# Designing a minibinder against RecX

The target is the regulatory protein RecX from Gammaproteobacteria.

Target sequence: MDADLKSIKDVCLRLLARREHSRLELKNKLLSRGFDKDRIGRVLDNLVEQDWLSDSRFAECYARQRIEKGFGPNRIDYELRQLGIENFDLQEIVTETAGSWLNVLLEVYRKKYRQEDAITLSEWSKRSRFLLQRGFSGGMIAVLPEHLNIKINQALTFMDGKALKNK

Starting binder sequence: SALEELEELQKILLKGFSAEDLEELIKIRRKLMVAMAKGKSARKLQKELRQEYRDVPAEARKKVPDGGDDDDDDDDDDDWRRQ

Folding the sequences together gives this model.
Amino acid sequence: MDADLKSIKDVCLRLLARREHSRLELKNKLLSRGFDKDRIGRVLDNLVEQDWLSDSRFAECYARQRIEKGFGPNRIDYELRQLGIENFDLQEIVTETAGSWLNVLLEVYRKKYRQEDAITLSEWSKRSRFLLQRGFSGGMIAVLPEHLNIKINQALTFMDGKALKNK
Amino acid sequence: SALEELEELQKILLKGFSAEDLEELIKIRRKLMVAMAKGKSARKLQKELRQEYRDVPAEARKKVPDGGDDDDDDDDDDDWRRQ
Repeated sequence: MDADLKSIKDVCLRLLARREHSRLELKNKLLSRGFDKDRIGRVLDNLVEQDWLSDSRFAECYARQRIEKGFGPNRIDYELRQLGIENFDLQEIVTETAGSWLNVLLEVYRKKYRQEDAITLSEWSKRSRFLLQRGFSGGMIAVLPEHLNIKINQALTFMDGKALKNK
Repeated sequence: SALEELEELQKILLKGFSAEDLEELIKIRRKLMVAMAKGKSARKLQKELRQEYRDVPAEARKKVPDGGDDDDDDDDDDDWRRQ
């Protein structure tokens, strides 16, 4: 193995000893260190062939960690895509961990907000934006008040019937 | 910061390892991750919570500076969704 290939492999093994990485993540770290792109590709192909590097193992580990931290599917899909992984099925992972995305969402909500019988529409909008940023869909967020027995101040929503009919 | 110092110490400790040693460490880490993923700790937590009612997630979250950049969940939340 030439000296550059050995150096690239050594960096990769040290990174992989700490945690799983995606192929794209390793490639970018190696490029930032000034290694040659073609030599990087040859080392990474070899590491995949020997099963030291696996995008599917990385994606599984990453998804489990993000679900545990309370992130929803839209955000995890986006993050995996930025790491070079587009087709990862999150449904199996969420089922094995939290049981459902609704369970993840309920836990995030209960950790951040106290139990309340009623909140204003303005407060609900603020909480909805936070949960959207966490990667939960609007449809999933919309069923939260029912599951939590929270009344949203409907007087303002009712007087603006157009906003009520939109959701 | 303390997180950067711990990351640097980890790099130093791994510098002394041969490629064969690193490969063995990778194998050990993967076996641990598989055991954790099969729910050894998660299912144990569920059973303990069912049995006793609990404090475990809070206890497990006491921060020691480990892995250096674990605070990335704070960074991820705030900065990533900015308009």

All structures and binding outcomes here are computed predictions, and none has been measured.

## The second helix and the loop before it

Problem 1. Is E23→Q, in the binder's second helix, predicted to strengthen or weaken binding?

Solution. It is predicted to strengthen it greatly. The starting binder has no reliable modelled placement, whereas the variant settles with Q23 against target L13 and W52. Glutamine keeps glutamate's size without its charge, which probably suits this hydrophobic patch. The variant becomes the reference, the best design so far and the base for the next round.

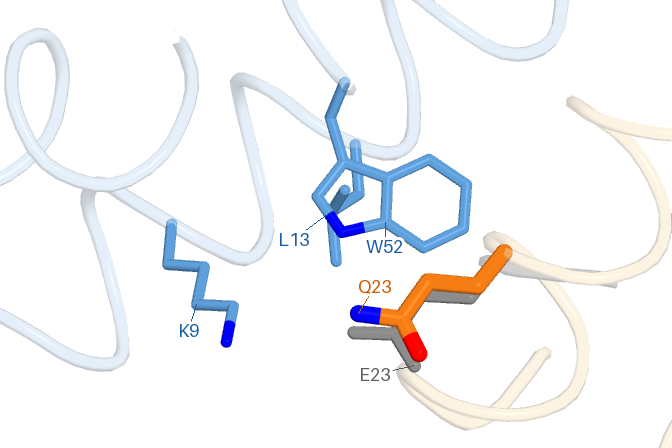
E23→Q, with the old side chain in gray, the new one in orange, and target K9, L13 and W52 in blue. These views use one predicted model apiece and draw its polar contacts as dashes; the text follows the consensus of the predictions, so the two can differ.

Problem 2. Would the loop replacement L13→P bind more weakly than the reference, or more strongly?

Solution. More strongly, the model predicts. Binder L13 has no stable contact, and P13 only grazes target R18. However, the binder shifts, and its Q10 and I12 gain hydrogen bonds to R18. Proline may restrict the loop to a shape that presents these neighbors well. The replacement is kept.

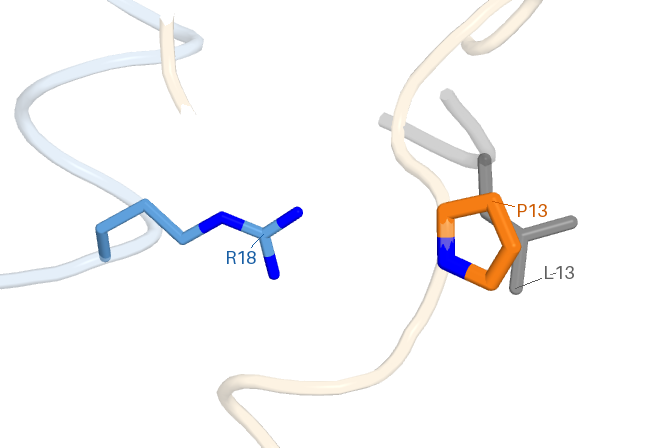
L13→P beside target R18.

Problem 3. Does R29→E, in the second helix, improve complementarity with the target?

Solution. No, predicted binding worsens sharply. Binder R29 forms a salt bridge with target E20, hydrogen bonds to the target's L16 backbone, and rests against its R19 and E20. With glutamate, no convincing complex emerges, probably because it would repel E20 and cannot donate that hydrogen bond. R29 stays.

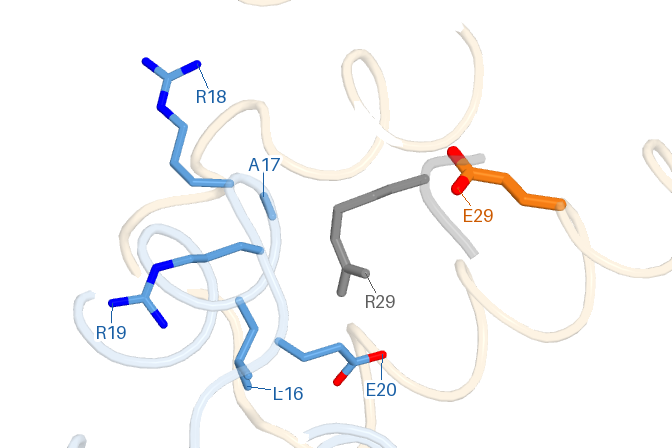
R29→E laid onto the earlier pose, with target L16, A17, R18, R19 and E20.

Problem 4. Is Q23→K/R30→H, in the same helix, expected to strengthen or weaken binding?

Solution. It is expected to weaken it severely, and the binder loses its defined placement. In the reference, Q23 lies against target L13 and W52, while R30 forms a salt bridge with target E20 and hydrogen bonds to the backbone of target D51 and W52. Histidine may be too short for those bonds, and lysine puts a charge by the hydrophobic patch. The two effects cannot be separated, and both replacements are dropped.

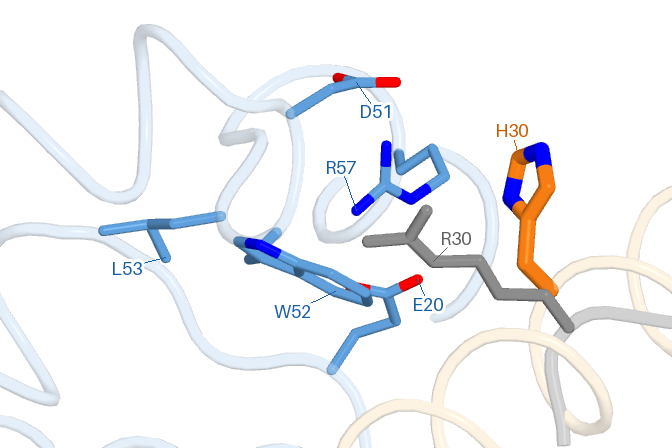
R30→H with target E20, D51, W52, L53 and R57.

## The outskirts and the far end of the second helix

Problem 5. Would L3→K, in the first helix, make binding weaker or stronger?

Solution. Stronger, according to the prediction. Neither side chain holds a contact with the target. The binder repositions, gaining a salt bridge from its K44 to target E107 and losing hydrogen bonds from its W80 and R81 to target R66 and Q65, respectively. These contacts do not clearly explain the gain. K3 is carried forward.

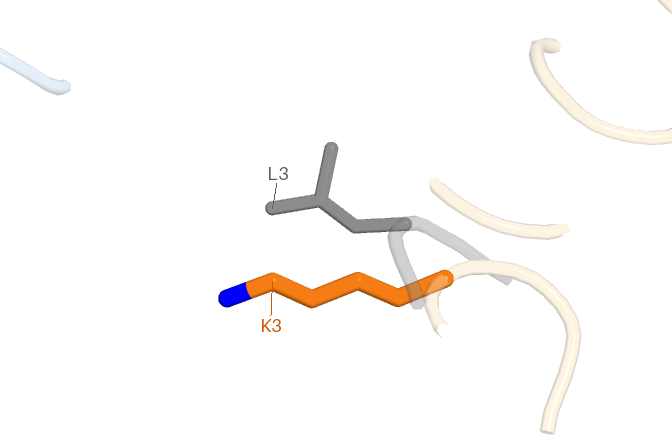
L3→K, with no target residue near enough to draw.

Problem 6. Does M33→D/K40→P/R82→F, spanning the second helix, the following loop and the tail, improve the fit?

Solution. Yes, predicted binding improves. Binder R82 has no lasting contact, but F82 nestles against target E79, Q82 and L83. Binder M33 only brushes target Q65, whereas D33 sits against target C61, near the like charge of target E20. P40 gives up the salt bridge from binder K40 to target E68.

As the binder moves, its K15 meets target R14, and its Y53 and R81 hydrogen bond to the backbone of target A17 and Q82, respectively. Its R30 and K44 lose their salt bridges. The aromatic packing may help offset the losses, but no replacement is tested alone. All three join the reference.

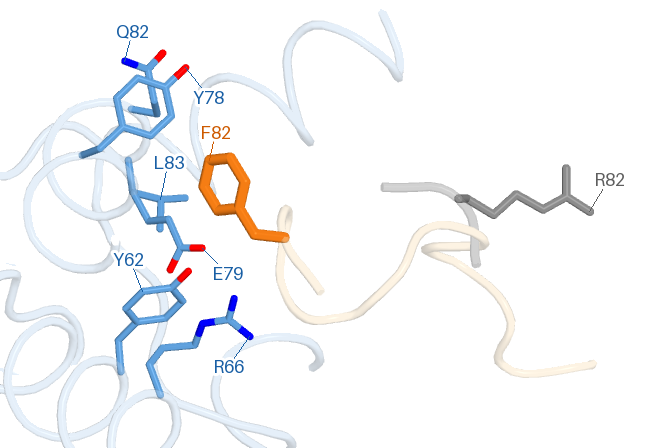
R82→F, with the old binder laid onto the new pose, beside target Y62, R66, Y78, E79, Q82 and L83.

## The tail and the third helix

Problem 7. Is R43→L/R81→L/Q83→N predicted to strengthen or weaken binding?

Solution. Neither; predicted binding stays about the same. Binder position 43, in the third helix, has no steady partner either way. In the tail, L81 still meets target L83 but loses the hydrogen bond to target Q82, and N83 keeps a backbone hydrogen bond to target R66. Binder D76 gains a salt bridge with target R18, without net benefit. The reference stands.

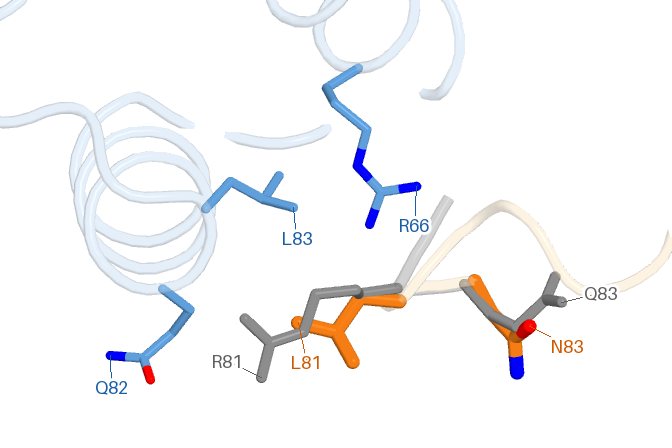
R81→L/Q83→N with target R66, Q82 and L83.

Problem 8. Would R81→L alone bind more weakly than the reference, or more strongly?

Solution. Probably neither; the predictions are roughly equal. Leucine cannot make arginine's hydrogen bond to target Q82, but it stays against target L83, and binder F82 gains contact with target Y78. Nonpolar packing may compensate for the lost bond. The variant is not adopted.

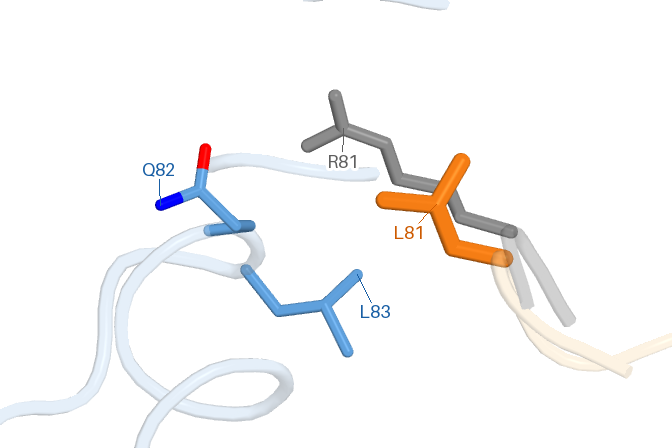
R81→L with target Q82 and L83.

Problem 9. Does Q83→N alone improve complementarity?

Solution. No, predicted binding is essentially unchanged. The binder's last residue bonds to target R66 through its backbone, which may be why a shorter side chain is tolerated. Binder D79 loses a hydrogen bond to target R19, and binder W80 loses packing against target R19 and F58, at no evident cost. The reference is retained.

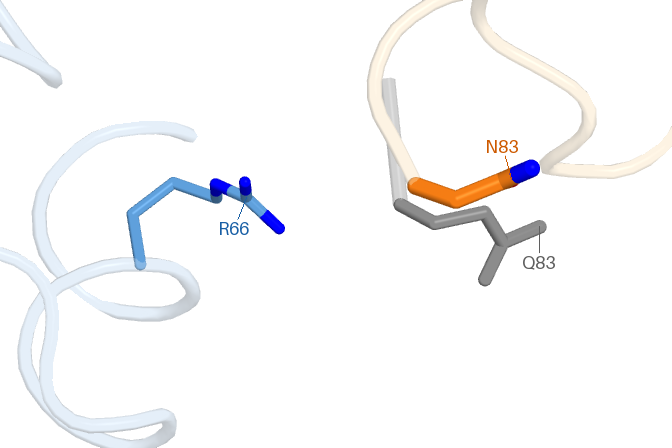
Q83→N with target R66.

Problem 10. Is the pair R81→L/Q83→N expected to strengthen or weaken binding?

Solution. Neither; computed binding is about level. The tail rearranges so that L81 lies against target R19 and makes a backbone hydrogen bond to target Q65, while N83 leaves target R66 and just reaches target K69. The tail seems to have several comparable arrangements. The pair is set aside.

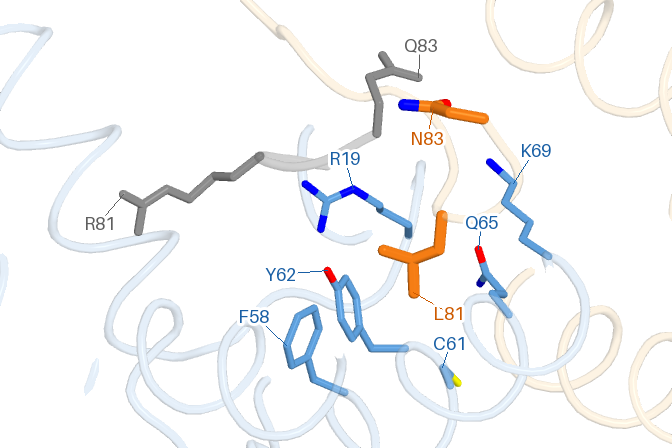
R81→L/Q83→N, with the old binder laid onto the new pose, beside target R19, F58, C61, Y62, Q65 and K69.

Problem 11. Would P57→A/R81→L give weaker or stronger binding?

Solution. Stronger, by prediction. Binder position 57, in the third helix, has no stable target contact before or after. L81 again meets target L83 and loses the bond to target Q82. Since R81→L alone is neutral, the gain appears to need A57, by itself or together with L81. The contacts do not explain it, though alanine generally suits a helix better than proline. Both replacements enter the reference.

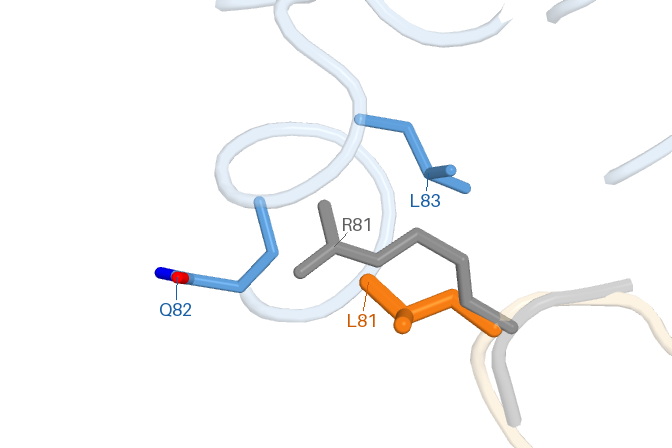
R81→L beside target Q82 and L83.

Problem 12. Does L25→R/Y53→R, in the second and third helices, improve the fit?

Solution. No, predicted binding becomes much worse. Binder position 25 only skims target A17 either way, but R53 loses tyrosine's hydrogen bond to the A17 backbone. The binder shifts, and its K15, R30 and D33 lose packing against target R14, R57 and C61, respectively, although R30 regains its salt bridge. The new charges may disturb how the helices sit together, but neither can be blamed individually. Both are discarded.

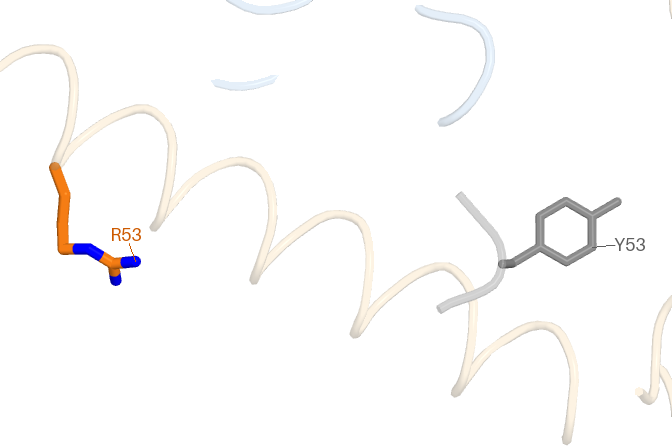
Y53→R, with the old binder laid onto the new pose and no target residue near enough to draw.

## The acidic stretch and the target's first helix

Problem 13. Is D77→E, in the binder's acidic stretch, predicted to strengthen or weaken binding?

Solution. Neither; the prediction hardly moves. D77 lightly touches target R18, R19, H21 and K29, and E77 is just as loosely associated with target L15, K29 and R33. The longer side chain keeps the charge and apparently finds no firm partner. D77 remains.

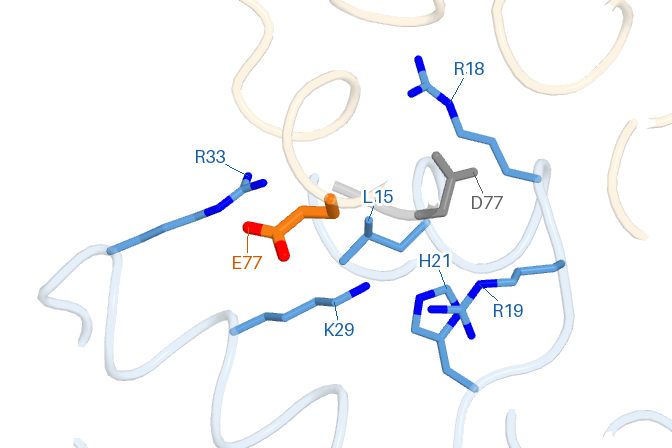
D77→E with target L15, R18, R19, H21, K29 and R33.

Problem 14. Would Q23→G/D76→A bind more weakly or more strongly?

Solution. Probably neither; modelled binding is similar. G23 gives up glutamine's packing against target L13 and W52, keeping only a faint touch on W52. Binder position 76 has glancing contacts before and after, while binder D78 gains salt bridges with target R19 and K29. These may mask a loss, or the first round's gain may owe more to removing glutamate than to adding glutamine. Neither replacement is kept.

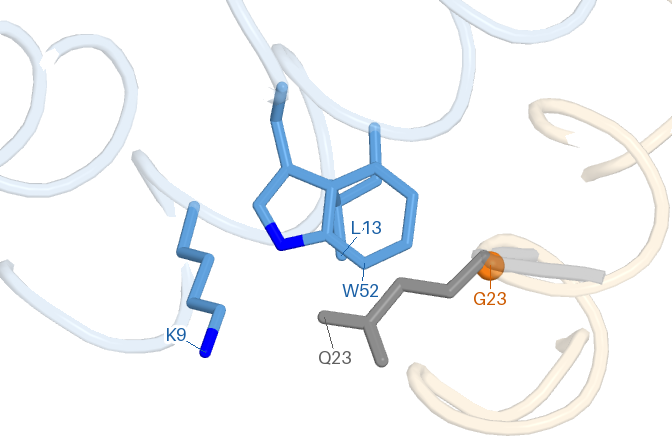
Q23→G with target K9, L13 and W52.

Problem 15. Does K15→M, in the loop before the binder's second helix, improve complementarity?

Solution. No, predicted binding is about the same. Both long side chains lie against target R14, suggesting that this contact depends more on packing than on charge. K15 stays.

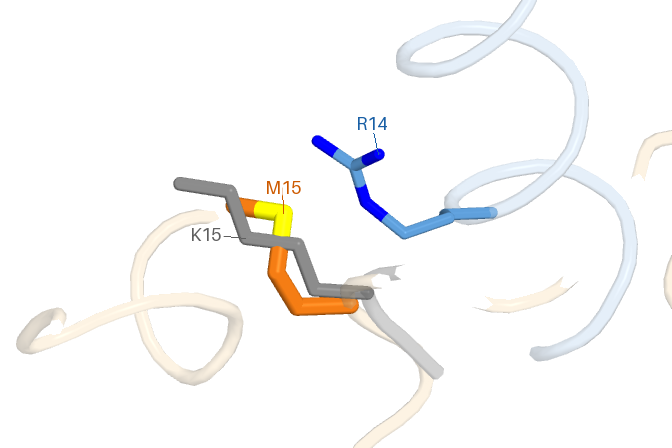
K15→M with target R14.

## The whole interface

The best design comes from round 11 and is predicted to bind far better than the start, with a confidently modelled interface. It carries L3→K/L13→P/E23→Q/M33→D/K40→P/P57→A/R81→L/R82→F.

Final binder sequence: SAKEELEELQKIPLKGFSAEDLQELIKIRRKLDVAMAKGPSARKLQKELRQEYRDVAAEARKKVPDGGDDDDDDDDDDDWLFQ

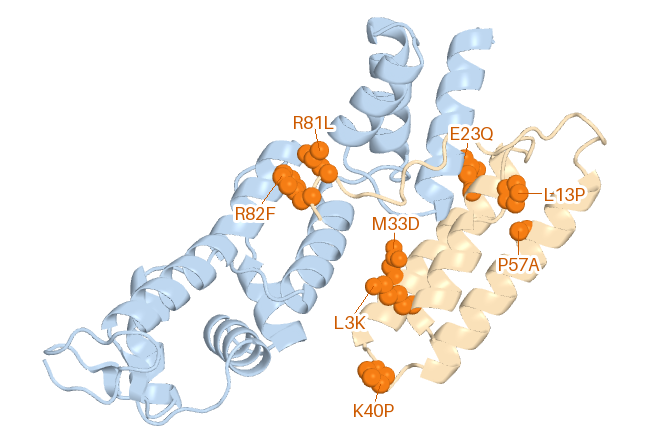
The final complex, with the target in pale blue, the binder in pale orange, and side chains that differ from the start as orange spheres.

The predictions favor a binder helix that covers target L13, L16, A17 and W52 with hydrophobic L22 and I26 and an uncharged residue at position 23. They favor arginine at binder position 29, reaching target E20 and the L16 backbone. With less direct evidence, they also favor binder R30 and Y53, whose side chains donate hydrogen bonds to the target's backbone.

In the binder's first loop, the models prefer P13, with neighboring backbone groups bonding to target R18, and accept lysine or methionine at position 15. In the tail, aromatic W80 covers target R19, F58, Y62 and Q65, and F82 meets target Y78, E79 and Q82, while positions 77, 81 and 83 tolerate the alternatives tried. Binder K3 and A57 appear to help without steady target contact.

The predictions argue against glutamate at binder position 23 or 29, and against the pairs Q23→K/R30→H and L25→R/Y53→R, each of which puts a charge near the target's hydrophobic patch and removes a side chain bonded to its backbone.